Q: The target is the terminase small subunit from Caudoviricetes.

Target sequence: MSMTRRQKREAQQQRADMQAVLGTPEGRRVIAWVLDRCGLLAPNLRADPIHEGRRAVGLDIVSAMEAIDPLILPRILAEEITRKQRDASEQPEELSDED

Starting minibinder: MKLEDLKEFVEKQFSGEKAEAILHLGFLAYLRAEHKGEPPTKEELFQWLKIAYPEVFESEEEIKEAAEKVIDFILKKIKEEQ

Computed backbone of the complex, before any changes:
């Protein structure tokens, strides 16, 4: 019973920190980058243990986010889809060696 | 359960951008089932599709049907492999 007071404070801080991260476009982009590295933003049919471990970490992160906003996953996906569509429509700029 | 089985199921019943949207969120639903022992609910997947792909489907009832089919498929495959 009293053990849970300390645990509750720590969980509340962790929740507040996650909420702050998810409340900014920059924070959501970092999260999207992490989830992509975990293999959650594109299908990955490889079954080897390293990919399974990466996906498990990513799914734990998703669960933590869903505790804040149950619909956060599709919101991040919608933003990533829009960003990728915008990037694909731009002409690549060549880097200049003059600087 | 193989993610390729889900791909075949979706691509046989849906086409074009609808199939792409359903497969994208269906992979995530399947991965959640693998990780937590159960997929999202049909209502959750319905909301996922509606939010992530708001202009792909022609009606909310189409989205609901797609979500139900995907969740039913995932649950069936989990049961078959136990």
């Amino acid at each position: 019973m009293s053990m849970t007071r300390r645990q509750k404070r720590e969980a509340q801080q962790q929740r507040a920190d996650m909420q702050a991260v998810l409340g900014t476009p920059e924070g959501r982009r970092v999260i999207a980058w992490v989830l992509d590295r975990c293999g959650l933003l594109a299908p990955n049919l490889r079954a080897d243990p390293i990919h399974e471990g990466r996906r498990a970490v990513g799914l734990d992160i998703v669960s933590a986010m869903e505790a804040i906003d149950p619909l956060i996953l599709p919101r991040i996906l919608a933003e990533e889809i829009t960003r990728k569509q915008r990037d694909a429509s731009e002409q690549p700029e060549e880097l200049s060696d003059e600087d | 359960m193989k993610l390729e089985d889900l791909k075949e199921f979706v691509e046989k019943q849906f086409s074009g951008e609808k199939a792409e949207a359903i497969l994208h969120l269906g992979f995530l639903a399947y991965l959640r089932a693998e990780h937590k022992g159960e997929p999202p609910t049909k209502e959750e997947l319905f909301q996922w599709l509606k939010i992530a792909y708001p202009e792909v489907f022609e009606s909310e009832e189409e989205i609901k049907e797609a979500a139900e089919k995907v969740i039913d498929f995932i649950l069936k495959k989990i049961k078959e492999e136990q």

A: All structures and outcomes here are computed predictions, and none has been measured experimentally.

Q: Trial 1 makes Glu4Arg and Leu28Val in the binder. Glu4 has no stable contact, while Leu28, in helix 2, rests against target Leu40 and Leu73. What happens?

A: Predicted binding is about level with the parent, meaning the best design so far, so neither change is kept. Arg4 grazes target Leu45, and Val28 only brushes target Leu40, Leu59 and Leu73. Looser packing here seems tolerable, at least in this pairing.

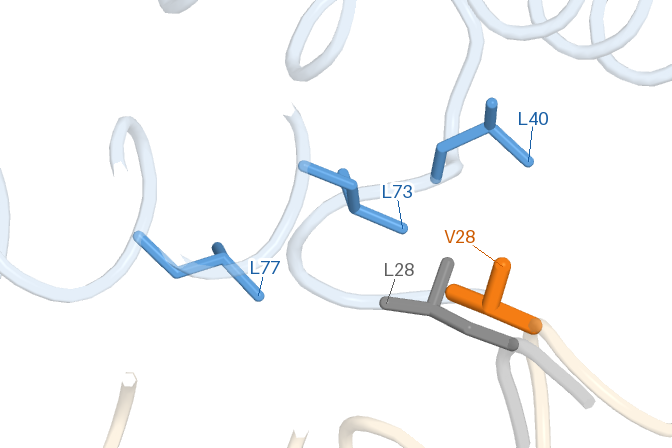
Leu28Val near target Leu40, Leu73 and Leu77, with the old side chain gray, the new one orange and target residues blue. Here and below, any dashes link polar atoms that lie close in one sampled model; the discussion ignores those that don't recur across predictions.

Q: Trial 2 tries His35Lys and Ile51Trp. His35 touches target Ala56 and Leu59 and hydrogen-bonds to Asp60. Ile51, in helix 3, lies against target Leu71, Pro74 and Arg75.

A: The predicted effect is strongly negative, and the parent stays. The variant cannot be placed reliably on the target, so its contacts are unknown. Tryptophan may be too bulky, but losing the histidine could also matter.

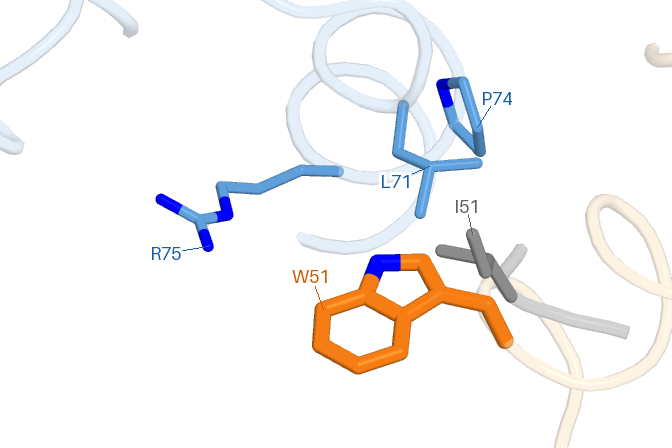
Ile51Trp beside target Leu71, Pro74 and Arg75.

Q: Trial 3 is Tyr53Phe, at a loop residue that leans on target Ile81.

A: Little change in affinity is expected, and it is not adopted. Phe53 touches target Leu77 as well as Ile81. Binder Ala52 also reaches Leu77, and binder Lys36 hydrogen-bonds to target Ser63, without a net benefit. The tyrosine hydroxyl appears dispensable.

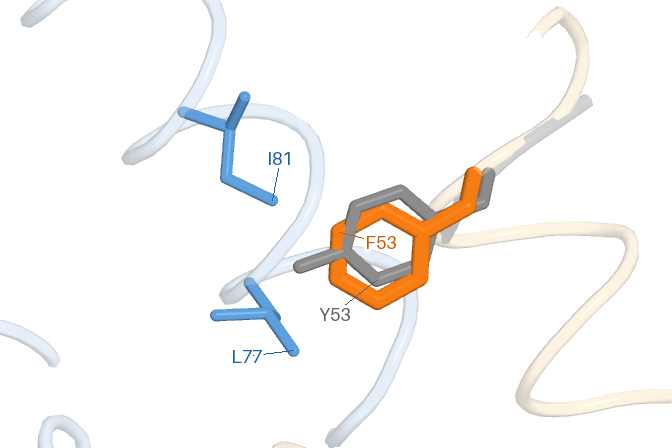
Tyr53Phe with target Leu77 and Ile81.

Q: Trial 4 pairs His35Trp with Gln47Ile. His35 has its hydrogen bond to target Asp60, and Gln47 just grazes target Leu71.

A: This variant is predicted to bind worse and is dropped. Trp35 still covers target Ala56 and Leu59 but loses the Asp60 bond, while Ile47 settles against Leu71. The extra nonpolar contact may not repay the lost polar one.

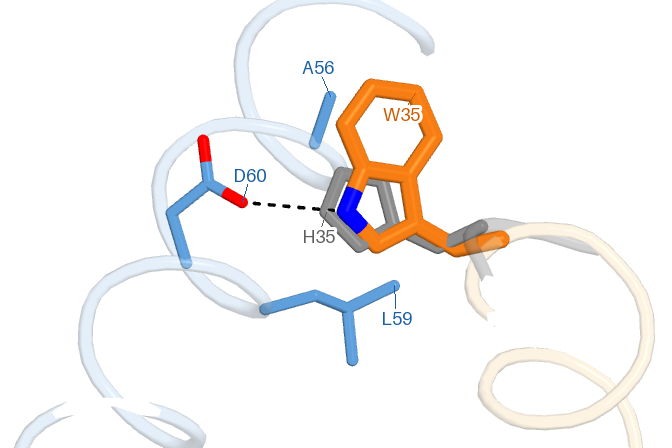
His35Trp with target Ala56, Leu59 and Asp60.

Q: Trial 5 makes Ile51Phe alone, where isoleucine spans target Leu71, Pro74 and Arg75.

A: It is expected to reduce affinity sharply, so Ile51 stays. Phe51 retains only Pro74, and neighboring binder Ala52 loses its own contact with that proline. A rigid ring probably fits poorly here and disturbs how helix 3 sits.

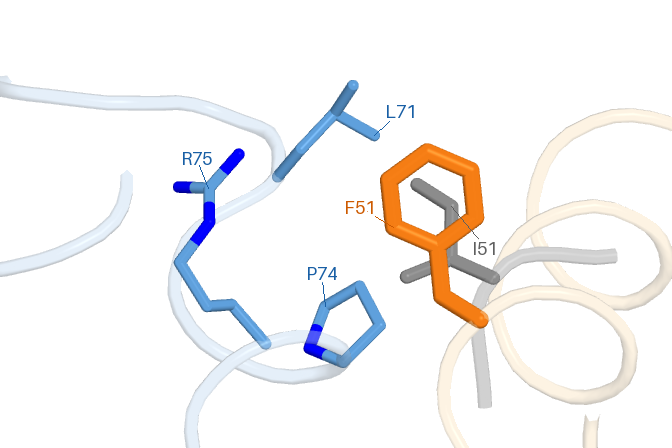
Ile51Phe beside target Leu71, Pro74 and Arg75.

Q: Trial 6 combines Leu31Val, Arg32Leu and Ile51Leu. Leu31 touches target Arg55 and Leu59, Arg32 forms a salt bridge with target Glu66, and Ile51 meets target Leu71, Pro74 and Arg75.

A: The combination is expected to hurt badly and is discarded. Val31 and Leu32 touch only Leu59, and Leu51 keeps Leu71 and Pro74. Contact with three charged target residues disappears, which plausibly explains the loss, though no single change can be blamed.

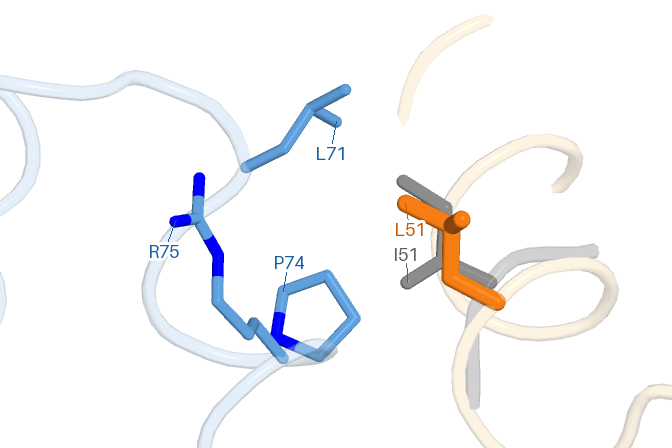
Ile51Leu with target Leu71, Pro74 and Arg75.

Q: Trial 7 brings Trp48Leu and Tyr53Asn. Trp48, in helix 3, covers target Leu73 and Pro74, and Tyr53 covers target Ile81.

A: The predicted effect is negative, and both are set aside. Leu48 keeps those two partners, but Asn53 hardly reaches Ile81. Binder Ile51 also loses target Arg75, and binder Ala52 loses Pro74. Replacing two rings with smaller groups likely leaves this nonpolar stretch less well covered.

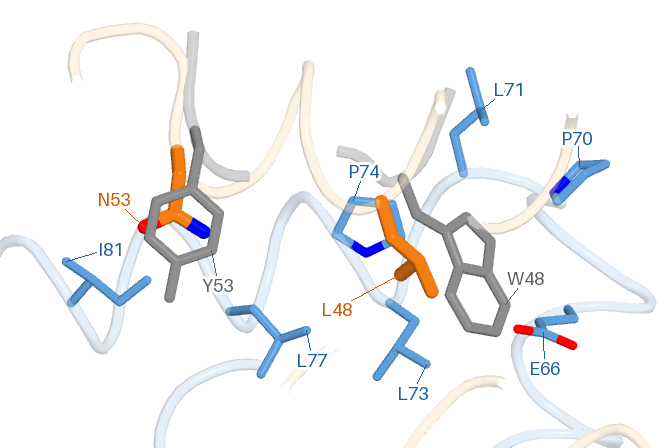
Trp48Leu and Tyr53Asn with target Glu66, Pro70, Leu71, Leu73, Pro74, Leu77 and Ile81.

Q: Trial 8 is Val56Asp, in a binder loop with no lasting target contact.

A: The predicted effect is neutral, and the parent stands. The aspartate makes no stable contact either, so the target probably feels little of the new charge.

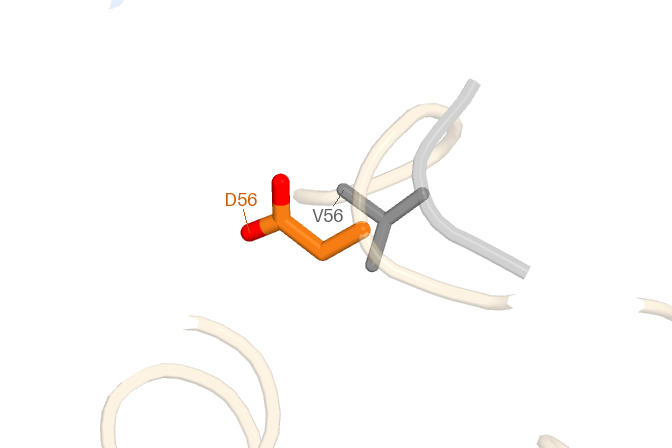
Val56Asp, with no target residue close enough to draw.

Q: Trial 9 makes Arg32Phe, Gln47Arg and Ile51Trp. Arg32 pairs with target Glu66, Gln47 brushes target Leu71, and Ile51 contacts target Leu71, Pro74 and Arg75.

A: The design is predicted to bind much worse and is rejected. No dependable binding arrangement emerges. A large ring at 51 is again suspect, given trial 5, although removing the salt bridge or adding a positive charge could contribute.

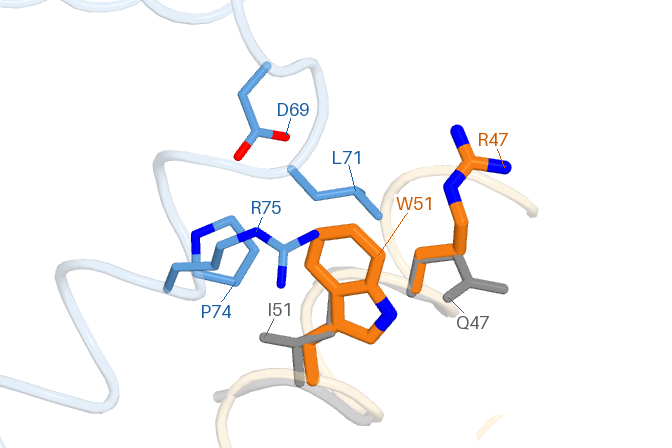
Ile51Trp and Gln47Arg laid onto the parent's pose, with target Asp69, Leu71, Pro74 and Arg75.

Q: Trial 10 is Trp48Tyr, replacing the ring that sits on target Leu73 and Pro74.

A: This is expected to enhance affinity, and the variant becomes the parent. Tyr48 keeps both contacts, adds target Leu71 and hydrogen-bonds to target Glu66. Binder His24 gains a bond to the backbone of target Leu40, while binder Leu31 loses target Arg55. A smaller ring with a polar tip seems to suit this boundary between nonpolar and charged surface.

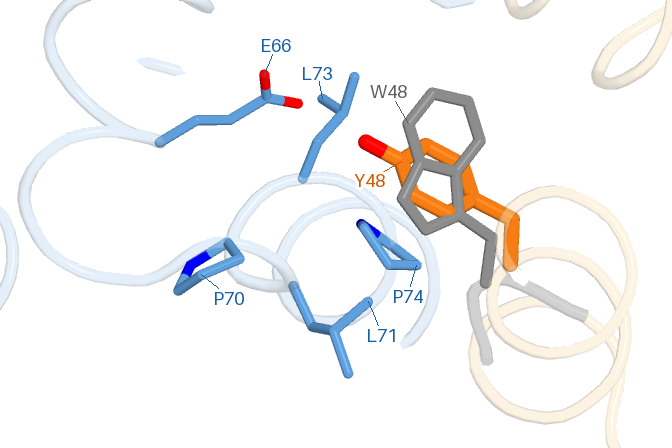
Trp48Tyr with target Glu66, Pro70, Leu71, Leu73 and Pro74.

Q: Trial 11 makes Leu23Phe and Leu25Ala in helix 2. Leu23 has no regular partner, and Leu25 skims target Leu77.

A: The pair is expected to help, and both changes enter the parent. Phe23 reaches target Pro43 and Leu45, while Ala25 makes no stable contact. Binder Phe27 now also meets target Leu40 and Arg55. Better coverage of the target's loop is a likely reason, though the changes are not separated. Binder Tyr48 loses its Glu66 bond and Leu71 contact, so neither appears essential.

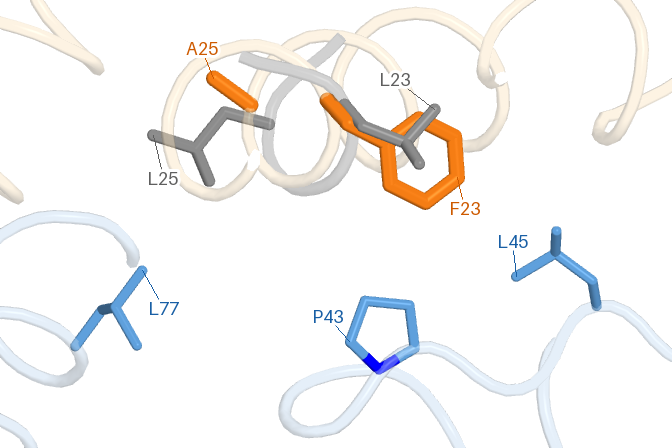
Leu23Phe and Leu25Ala with target Pro43, Leu45 and Leu77.

Q: Trial 12 tries Phe27Val and His35Arg. Phe27 nestles among target Leu40, Pro43, Leu45 and Arg55. His35 touches target Ala56 and Leu59 and bonds to Asp60.

A: Together they are expected to reduce affinity, so the parent stays. Arg35 preserves the packing and forms a salt bridge with Asp60, but Val27 loses all steady contact. The space left by the ring is the likelier cause.

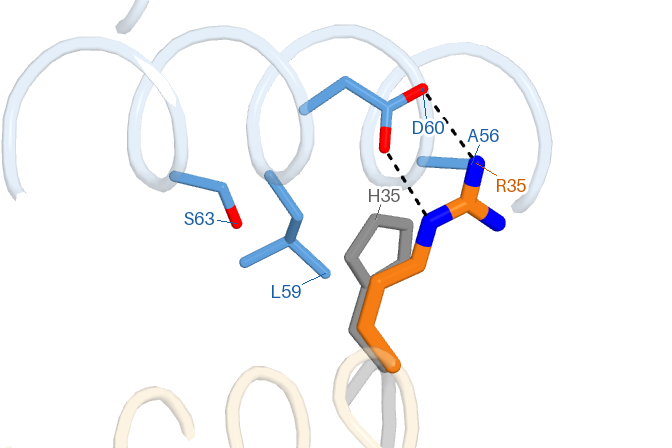
His35Arg with target Ala56, Leu59, Asp60 and Ser63.

Q: Trial 13 combines Leu31Tyr, His35Ala and Gln47Met. Leu31 rests on target Leu59, His35 engages target Ala56, Leu59 and Asp60, and Gln47 grazes target Leu71.

A: The predicted effect is negative, and none is kept. Tyr31 adds a hydrogen bond to target Arg55 and Met47 packs against Leu71, but Ala35 retains only Leu59. Binder Phe23 and Phe27 both lose target Leu45. The lost Asp60 bond and looser hold on the loop may outweigh the additions.

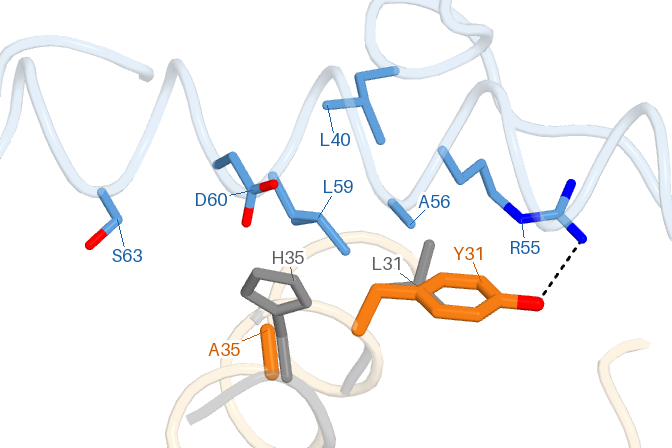
Leu31Tyr and His35Ala with target Leu40, Arg55, Ala56, Leu59, Asp60 and Ser63.

Q: Trial 14 makes Leu3Trp and Lys36Arg. Leu3, in helix 1, touches target Leu45, and Lys36 has no steady partner.

A: The variant is predicted to bind worse and goes no further. Trp3 still touches Leu45, and Arg36 finds no partner. However, binder Phe23 loses Leu45, and binder Phe27 loses target Leu40 and Arg55. The tryptophan may crowd these neighboring rings.

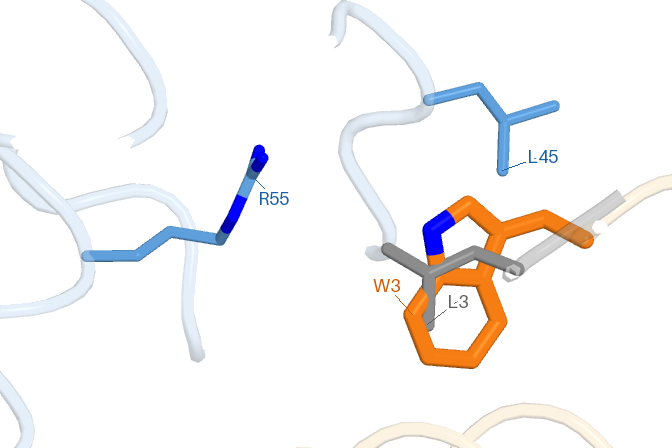
Leu3Trp with target Leu45 and Arg55.

Q: Trial 15 pairs Phe27Lys with Tyr53Asn. Phe27 contacts target Leu40, Pro43, Leu45 and Arg55, while Tyr53 now lies on target Leu77 and Ile81.

A: These changes are expected to hurt, and both rings stay. Lys27 touches Leu45 and hydrogen-bonds to the target backbone at Leu40 and Ala42, but binder His24 loses its own backbone bonds. Asn53 only skims Ile81. Polar groups seem poor substitutes for this aromatic packing.

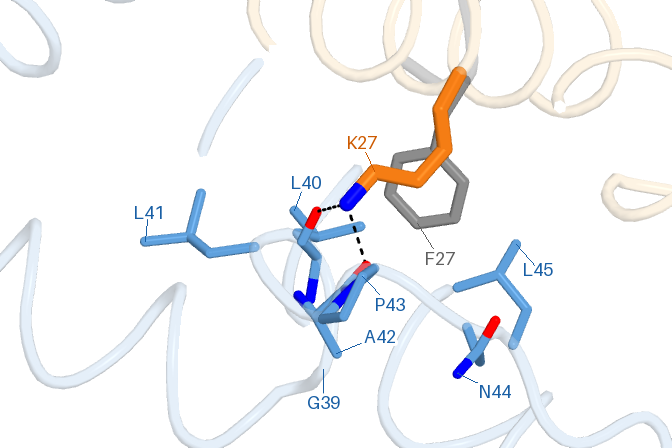
Phe27Lys beside the target loop from Gly39 to Leu45.

Q: Trial 16 is Glu4Asp with Lys36Arg. Glu4 now lies against target Leu45, and Lys36 has no stable contact.

A: Predicted affinity is essentially unchanged, and so is the parent. Asp4 grazes Leu45, and Arg36 grazes target Glu66. Both changes conserve charge at seemingly peripheral positions. This makes Leu3Trp the likelier problem in trial 14.

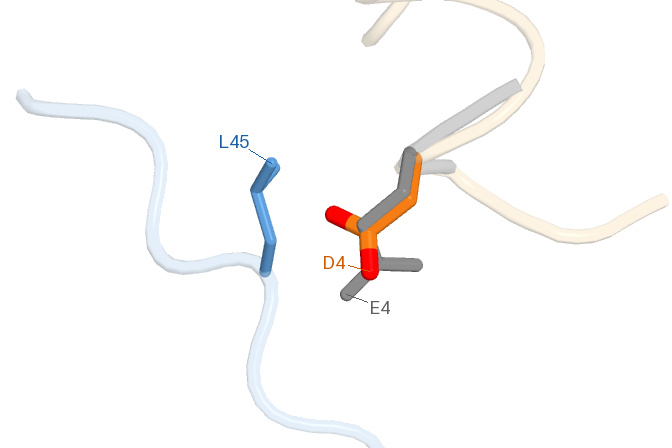
Glu4Asp beside target Leu45.

Q: Trial 17 makes Phe27Val, Lys36Gln and Tyr48Gln. Phe27 meets target Leu40, Pro43, Leu45 and Arg55, Lys36 is unpaired, and Tyr48 covers target Leu73, Pro74 and Leu77.

A: A large negative effect is predicted, and the parent is retained. Val27 again loses steady contact, Gln48 holds only Pro74, and Gln36 brushes target Ser63 and Glu66. Removing a ring from each of two helices probably loosens two nonpolar patches at once.

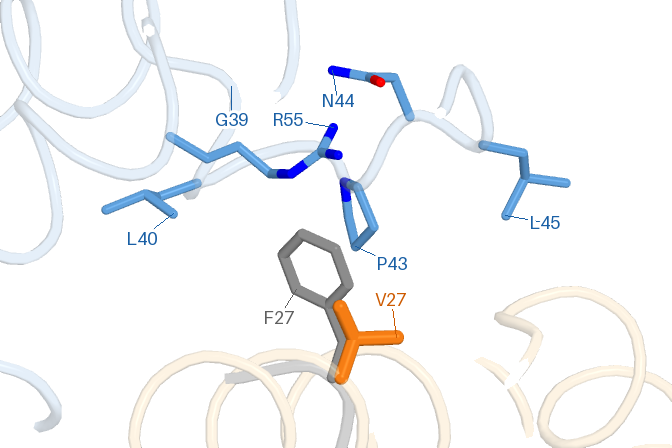
Phe27Val with target Gly39, Leu40, Pro43, Asn44, Leu45 and Arg55.

Q: Trial 18 combines Ser15Lys, His24Gln and Ile51Glu. Ser15, in a loop, has no steady contact. His24 hydrogen-bonds to the target backbone at Leu40 and Leu41 and touches Leu41, Pro43 and Leu77. Ile51 meets target Leu71, Pro74 and Arg75.

A: This design is predicted to bind better, and all three changes are kept. Lys15 makes no stable contact, and Gln24 retains the Leu40 bond and Pro43 contact. Glu51 still touches Pro74 and forms a salt bridge with Arg75. A flexible acidic side chain may suit that arginine better than a nonpolar one, but its contribution is not isolated.

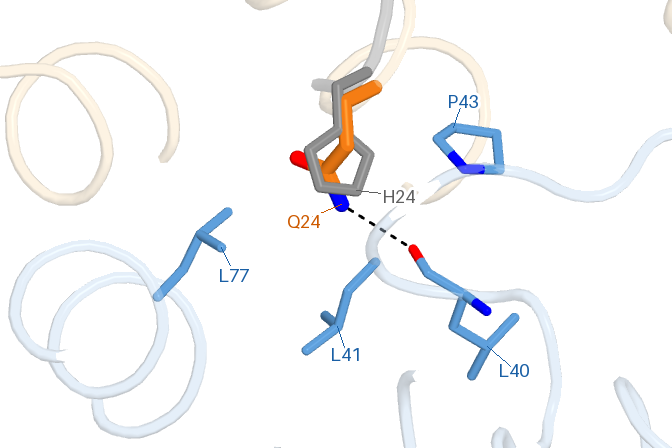
His24Gln with target Leu40, Leu41, Pro43 and Leu77.

Q: Which design is best overall?

A: The one from trial 18, which is predicted to bind far better than the start and has a confidently modelled interface. It carries Ser15Lys, Leu23Phe, His24Gln, Leu25Ala, Trp48Tyr and Ile51Glu.

Final sequence: MKLEDLKEFVEKQFKGEKAEAIFQAGFLAYLRAEHKGEPPTKEELFQYLKEAYPEVFESEEEIKEAAEKVIDFILKKIKEEQ

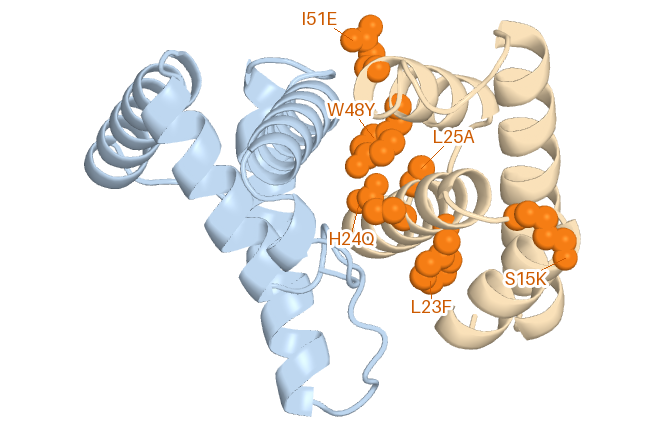
The final complex, with the target pale blue, the binder pale orange and side chains that differ from the start as orange spheres.

Q: What does this target want from a binder?

A: The predictions favor aromatic rings at binder positions 23 and 27 against the target's loop around Pro43 and Leu45, with a hydrogen-bond donor at 24 for its backbone. Leucines at 3, 28 and 31 supply the surrounding packing. Along the target's Leu73, Pro74, Leu77 and Ile81, they favor tyrosine over tryptophan at binder 48, and either tyrosine or phenylalanine at 53.

The best design also matches target charges with polar partners: binder Arg32 with Glu66, binder His35 with Asp60, and binder Glu51 with Arg75. Binder positions 4, 36 and 56 look tolerant.

The clearest thing to avoid is a bulky ring at binder 51. With less certainty, because the changes come in groups, the predictions also disfavor tryptophan at 3, small or polar replacements for the rings at 27, 48 and 53, and giving up the polar contacts at 32 and 35.